# Fitting an antibody to a winged helix-turn-helix regulator

A surface that mixes charged side chains with small glycine and alanine residues poses a double problem: a binder must compensate the charges it strips of water while fitting closely against nearly bare backbone. The target here, a winged helix-turn-helix transcriptional regulator from Alphaproteobacteria, presented such a site to an antibody Fv.

Target sequence: MPNAIRLLATLADPTRAAILDRLRTGPASVSDLVALLPISQPAVSQQLARLREDGLVTAKVQGARRIYQIDPAGFGPLRAWLSRFWETNLDAFRQAAEDDASQAASRGPVQPPACPVPPPEKRQDP

Starting Fv: VH: QVQLVQSGAEVKKPGASVKVSCKASGYNFDNDRAHWVRQAPGQGLEWMGYINLGDGITKYNEKFKGKATMTSDTSASTAYMELSSLRSDDTAVYYCARRDPWSPEYKVYWGQGTTVTVSS VL: DIVMTQSPSTLSASVGDRVTITCKASQSIYDDLAWYQQKPGKAPKLLISDASKLQSGVPSRFSGSGSGTEFTLTISSLQPDDFATYFCQQYFMYPFTFGQGTKLEIK

All structures and changes in binding were predicted, not measured. HC and LC mark the binder's heavy and light chains, and residues without a chain label belong to the target. Numbering is sequential along each chain.

## 1. LC Tyr30→Asp, Tyr94→Lys and Phe96→Leu

The first candidate replaced three aromatic residues. LC Tyr30 had rested against Arg79, LC Phe96 had touched Ala73, and LC Tyr94 had hydrogen-bonded to Asp71 while covering Ala73 and Gly74. Predicted binding moved sharply downward from the start. No reliable pose emerged, and the loss could not be assigned to one edit.

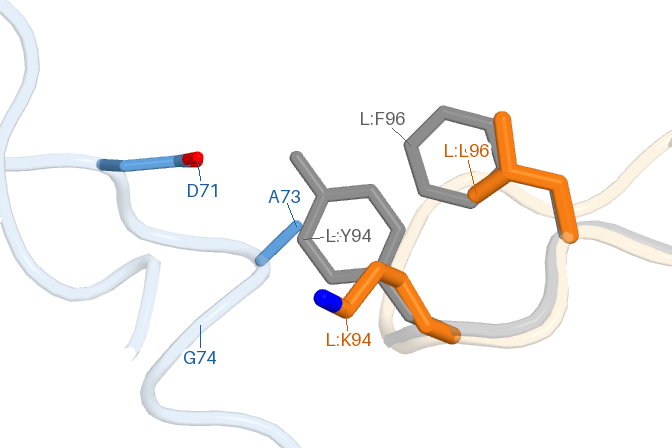
LC Tyr94→Lys and Phe96→Leu are overlaid on the earlier pose, with old side chains gray, new ones orange, and target Asp71, Ala73 and Gly74 blue. Here and below, any dashes link polar atoms that lie close in one sampled model; a bond that most other predictions lack is treated as absent in the text.

## 2. HC Gly54→Ile

HC Gly54 had made no lasting contact with the target. The isoleucine variant gained predicted affinity and became the current lead. Its side chain reached Lys60, Val61 and Arg66, and the pose shifted. HC Asn31 lost a hydrogen bond to the Val61 backbone, but the newly buried nonpolar surface probably outweighed that cost.

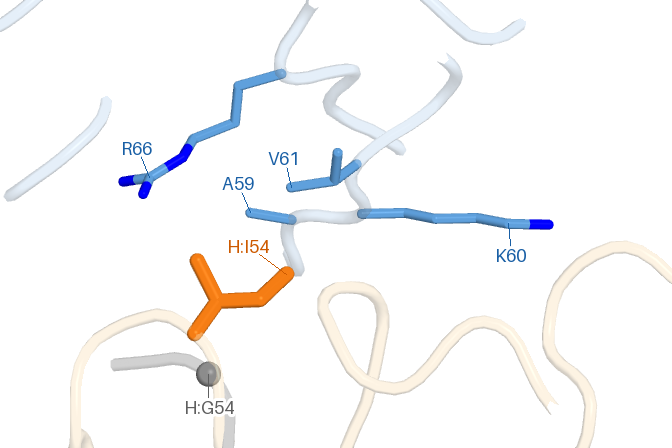
HC Gly54→Ile is shown with target Ala59, Lys60, Val61 and Arg66.

## 3. LC Tyr94→Asn

LC Tyr94 had lain against Asp71, Ala73 and Gly74, hydrogen-bonding to the aspartate. Carrying asparagine, the binder was expected to attach far less firmly than the current lead. Its placement was uncertain, but a short amide plausibly lacked both the ring's breadth and the hydroxyl's reach.

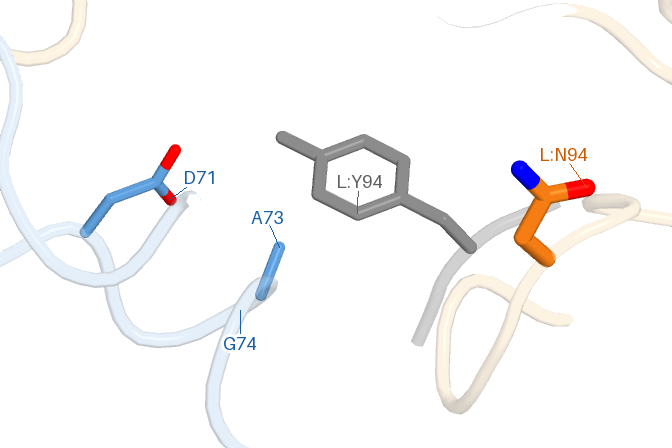
LC Tyr94→Asn is shown with target Asp71, Ala73 and Gly74.

## 4. HC Ile54→Phe, HC Ile57→Tyr and LC Phe92→Leu

HC Ile54 had touched Lys60, Val61 and Arg66; HC Ile57, Arg52 and Glu53; and LC Phe92, Gly76, Arg79 and Ala80. Together, the edits sent computed binding steeply downward. No dependable pose was available, so crowding by the two new rings remained only a possibility.

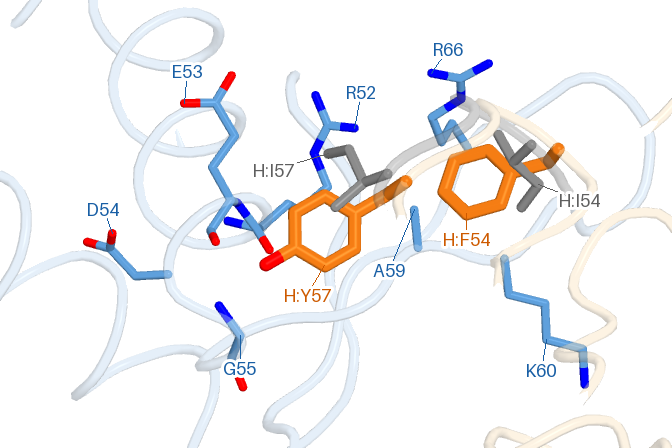
HC Ile54→Phe and Ile57→Tyr are overlaid on the earlier pose with target Arg52, Glu53, Lys60 and Arg66.

## 5. LC Phe92→Tyr

This edit added a hydroxyl to the ring facing Gly76, Arg79 and Ala80. The variant lost predicted affinity. Of those partners, tyrosine kept only Arg79, and in the shifted pose HC Ile54 left Arg66. The hydroxyl may have been hard to accommodate so close to the helix.

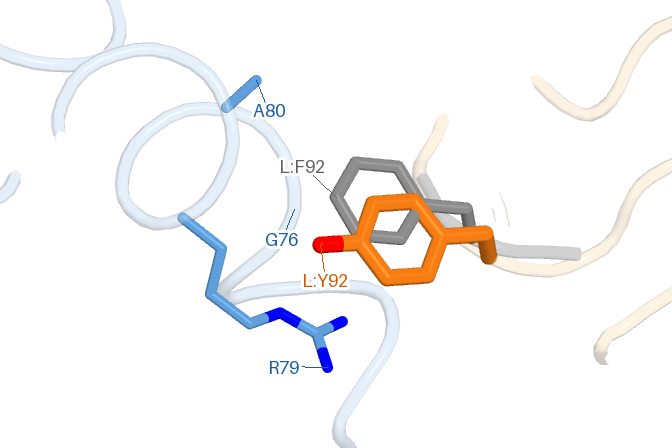
LC Phe92→Tyr is shown with target Gly76, Arg79 and Ala80.

## 6. HC Asn52→Asp

HC Asn52 had hydrogen-bonded to Thr58. With aspartate, the binder was predicted to hold more firmly, and this candidate became the current lead. The carboxylate formed a salt bridge with the target's Arg52. As the pose adjusted, HC Asp55 paired with Arg66 and HC Asn31 regained its bond to Val61. Adding negative charge without bulk likely suited this arginine-rich patch.

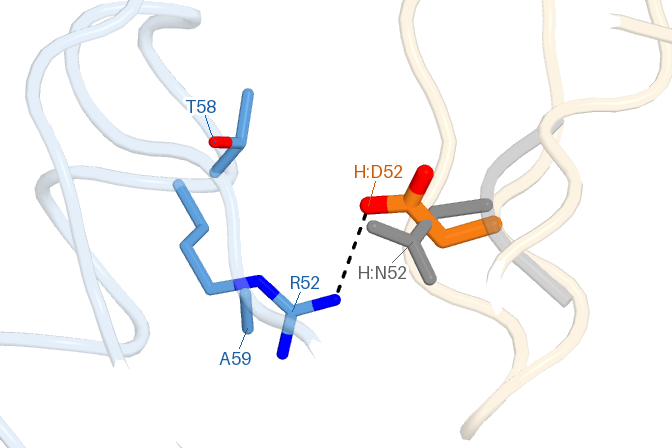
HC Asn52→Asp is shown with target Arg52, Thr58 and Ala59.

## 7. HC Ile57→Gln

HC Ile57 had leaned on Arg52. With glutamine, the direction of predicted binding was downward. The new residue still touched Arg52, so the contacts alone did not explain the loss. A polar amide may have been a poorer cover for the arginine's hydrocarbon stem.

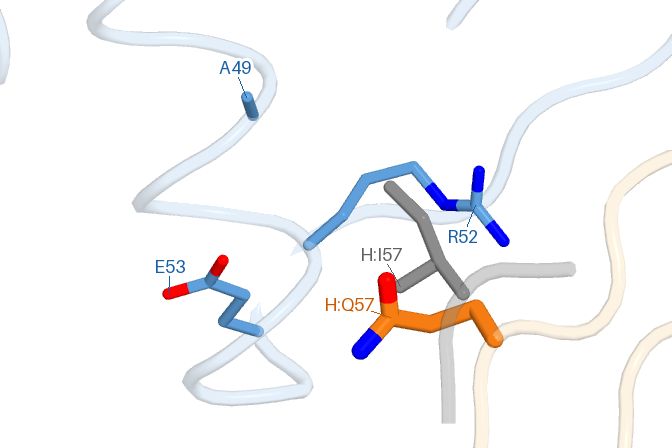
HC Ile57→Gln is shown with target Ala49, Arg52 and Glu53.

## 8. LC Tyr30→Asp

In the current lead, LC Tyr30 lay against Pro120. The aspartate variant roughly kept its predicted affinity and was not carried forward. It formed a salt bridge with Arg79, apparently an even trade for the ring's packing.

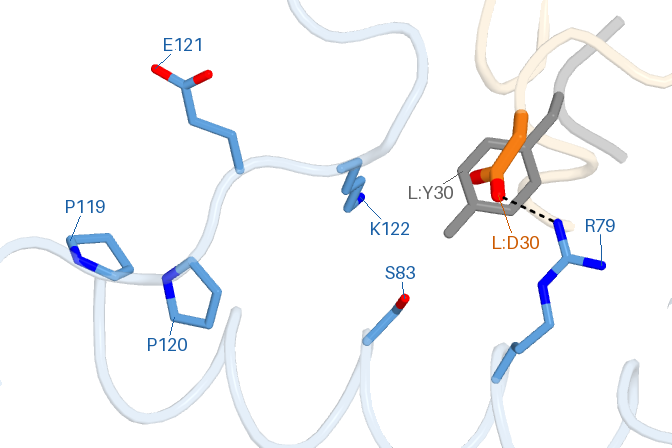
LC Tyr30→Asp is shown with target Arg79, Ser83 and Pro120.

## 9. LC Tyr94→His

Histidine replaced the tyrosine that bonded to Asp71 and covered Ala73 and Gly74. Carrying it, the binder was expected to attach much less firmly. The smaller ring only grazed Ala73, suggesting that aromatic character was insufficient without tyrosine's reach.

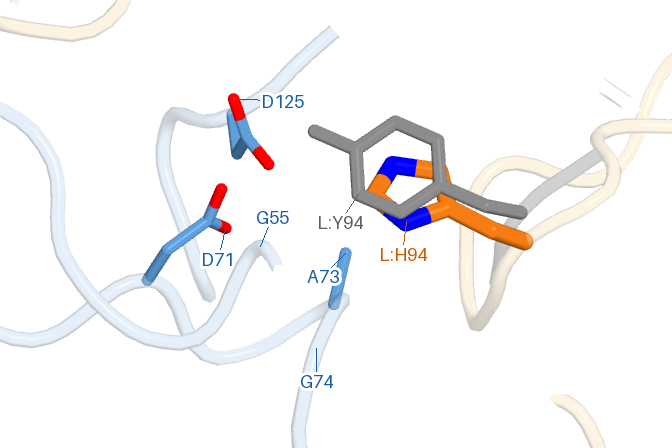
LC Tyr94→His is shown with target Asp71, Ala73 and Gly74.

## 10. HC Asp52→Ile

HC Asp52 had paired with the target's Arg52. Isoleucine drove modelled binding far downward. It made only glancing contact with Arg52 and Thr58, and a new hydrogen bond from HC Arg33 to Thr58 did not compensate. The position seemed to need a polar partner for the target, preferably an acidic one.

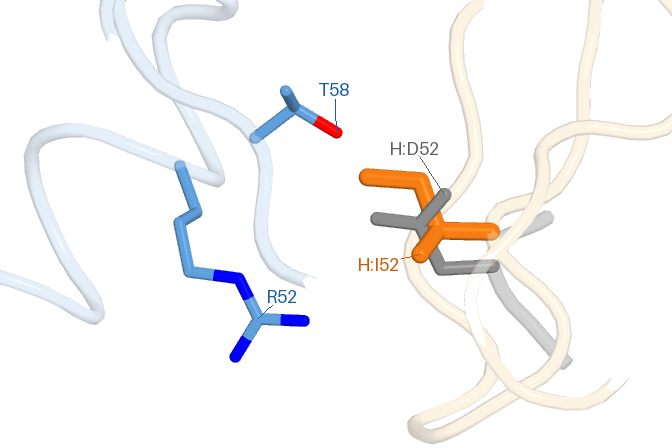
HC Asp52→Ile is shown with target Arg52 and Thr58.

## 11. LC Tyr94→Asn

This edit recurred, now alongside HC Asp52, with LC Tyr94 still engaging Asp71, Ala73 and Gly74 beforehand. The variant lost a great deal of predicted affinity. Again it could not be placed reliably, suggesting that the added heavy-chain salt bridges were no substitute for this tyrosine.

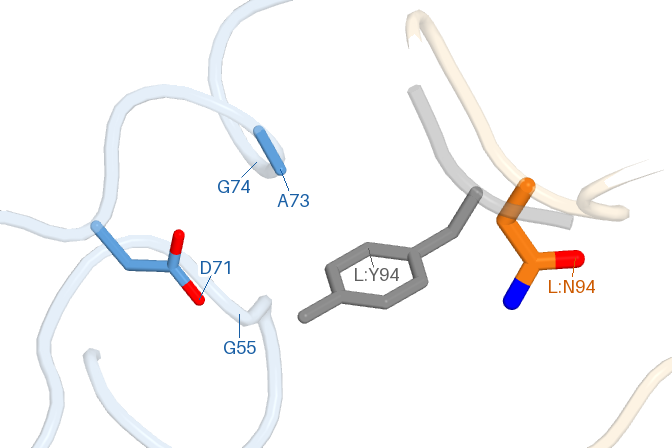
LC Tyr94→Asn is shown with target Gly55, Asp71, Ala73 and Gly74.

## 12. HC Arg33→His, LC Asp32→Tyr and LC Phe96→Leu

HC Arg33 had formed a salt bridge with Asp71, LC Phe96 had touched Ala73, and LC Asp32 had lacked a steady partner. With all three edits, the binder was predicted to hold far less firmly. HC His33 merely brushed Thr58, LC Leu96 made no lasting contact, and LC Tyr32 hydrogen-bonded to the Glu121 backbone. The losses at Asp71 and Ala73 probably dominated, though neither was tested alone.

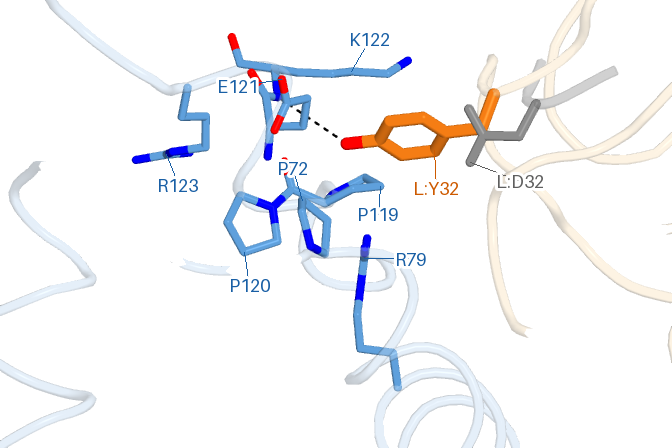
LC Asp32→Tyr is shown with target Arg79, Pro120, Glu121 and Lys122.

## 13. HC Ile57→Leu, HC Trp102→Phe and LC Phe92→Met

HC Ile57 had touched Arg52, and LC Phe92 had met Gly76 and Arg79. HC Trp102 had spanned Pro27, Ala59, Lys60 and Ile67 through Gln69, hydrogen-bonding to the Ala59 backbone. Predicted binding moved upward, making this candidate the current lead.

HC Leu57 reached Glu53 as well as Arg52. HC Phe102 gave up Pro27 and the hydrogen bond but kept the strand packing and added Thr58. LC Met92 retained both partners, while LC Tyr30 settled against Arg79 and LC Asp32 formed a salt bridge with it. Reshaped nonpolar side chains may have seated better, but no single edit could be credited.

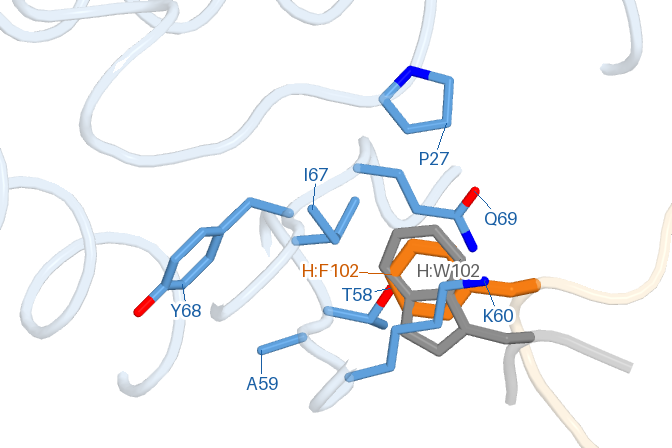
HC Trp102→Phe is shown with target Pro27, Thr58 through Lys60, and Ile67 through Gln69.

## 14. HC Asn31→Asp, LC Tyr30→Asn and LC Asp32→Glu

HC Asn31 had touched Lys60 and Val61, bonding to the latter's backbone, while both light-chain residues had engaged Arg79. The variant lost computed affinity. LC Glu32 preserved the salt bridge, but LC Asn30 scarcely reached Arg79 and HC Asp31 kept only Lys60. Aspartate cannot donate a side-chain hydrogen bond as asparagine can, which may have contributed.

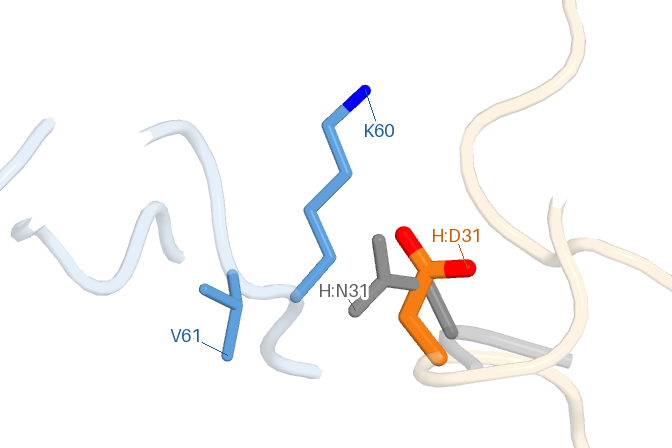
HC Asn31→Asp is shown with target Lys60 and Val61.

## 15. HC Leu57→Gln

HC Leu57 had covered Arg52 and Glu53. Carrying glutamine, the binder was expected to attach far less firmly. The Glu53 contact disappeared, as did a salt bridge elsewhere between LC Asp50 and Lys122. As in candidate 7, a branched hydrocarbon seemed to suit this spot better than an amide.

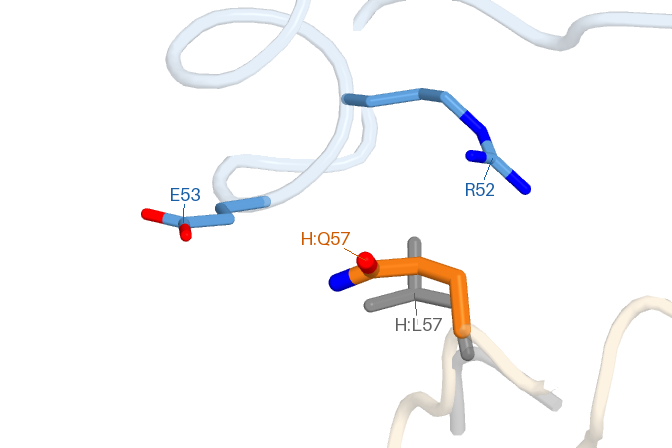
HC Leu57→Gln is shown with target Arg52 and Glu53.

## 16. HC Asp52→His, HC Leu57→Asp and LC Met92→Tyr

HC Asp52 had paired with Arg52, HC Leu57 had touched Arg52 and Glu53, and LC Met92 had met Gly76 and Arg79. Predicted binding turned sharply downward. No trustworthy pose emerged, although each edit echoed an earlier setback: removing the acid, making a nonpolar contact polar, or setting tyrosine against the helix.

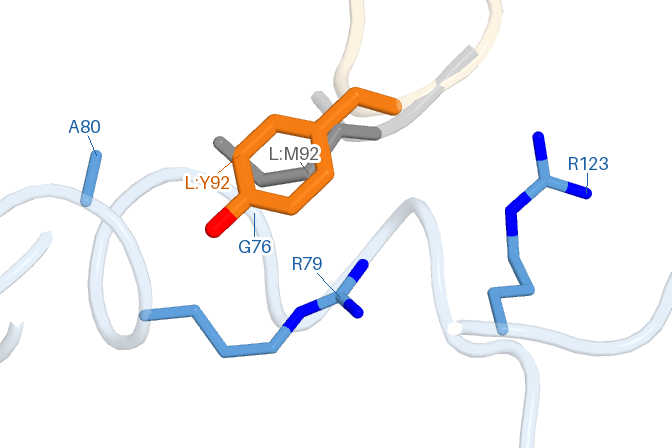
LC Met92→Tyr is shown with target Gly76, Arg79 and Ala80.

## 17. LC Tyr30→Asp

LC Tyr30 now rested on Arg79. The aspartate variant kept about the same predicted affinity, and the current lead stood. LC Asp30 formed a salt bridge with Arg79, and LC Met92 reached Ala80. The cost of taking water from the charges may have offset their attraction.

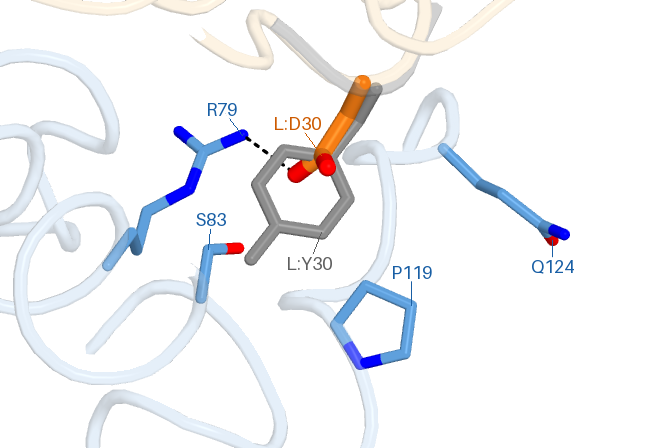
LC Tyr30→Asp is shown with target Arg79, Ser83, Pro119 and Gln124.

## What the predictions favored

Candidate 13 ranked best overall, with predicted binding far above the start. It carried HC Asn52→Asp, Gly54→Ile, Ile57→Leu and Trp102→Phe, together with LC Phe92→Met.

Final Fv: VH: QVQLVQSGAEVKKPGASVKVSCKASGYNFDNDRAHWVRQAPGQGLEWMGYIDLIDGLTKYNEKFKGKATMTSDTSASTAYMELSSLRSDDTAVYYCARRDPFSPEYKVYWGQGTTVTVSS VL: DIVMTQSPSTLSASVGDRVTITCKASQSIYDDLAWYQQKPGKAPKLLISDASKLQSGVPSRFSGSGSGTEFTLTISSLQPDDFATYFCQQYMMYPFTFGQGTKLEIK

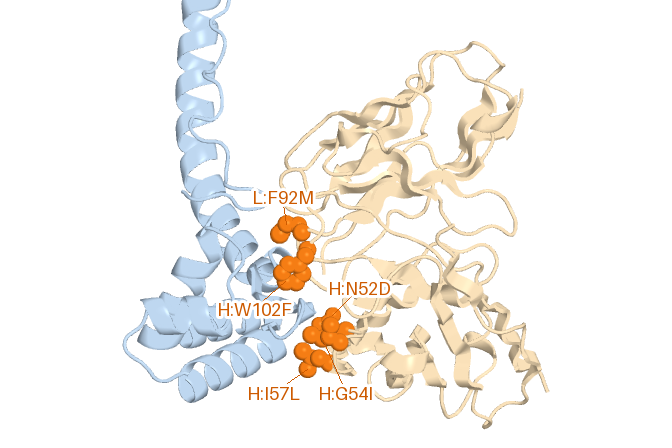
The whole final complex is shown with the target pale blue, the binder pale orange, and side chains that differ from the start as orange spheres.

Around Asp71, Ala73 and Gly74, the predictions strongly favored LC Tyr94 for its ring and hydroxyl, with less direct support for keeping HC Arg33 and LC Phe96. Near Arg52 and the neighboring strands, they favored an acid at HC 52 beside branched nonpolar residues at HC 54 and 57. The best model also placed an aromatic HC 102 across the strands, a hydrogen-bonding amide at HC 31, and a nonpolar LC 92 against Gly76 and Arg79.

The substitutions to avoid were smaller polar residues at LC 94, isoleucine at HC 52, glutamine at HC 57 and tyrosine at LC 92. LC 30 accepted either tyrosine or aspartate, so a new salt bridge alone did not ensure tighter predicted binding.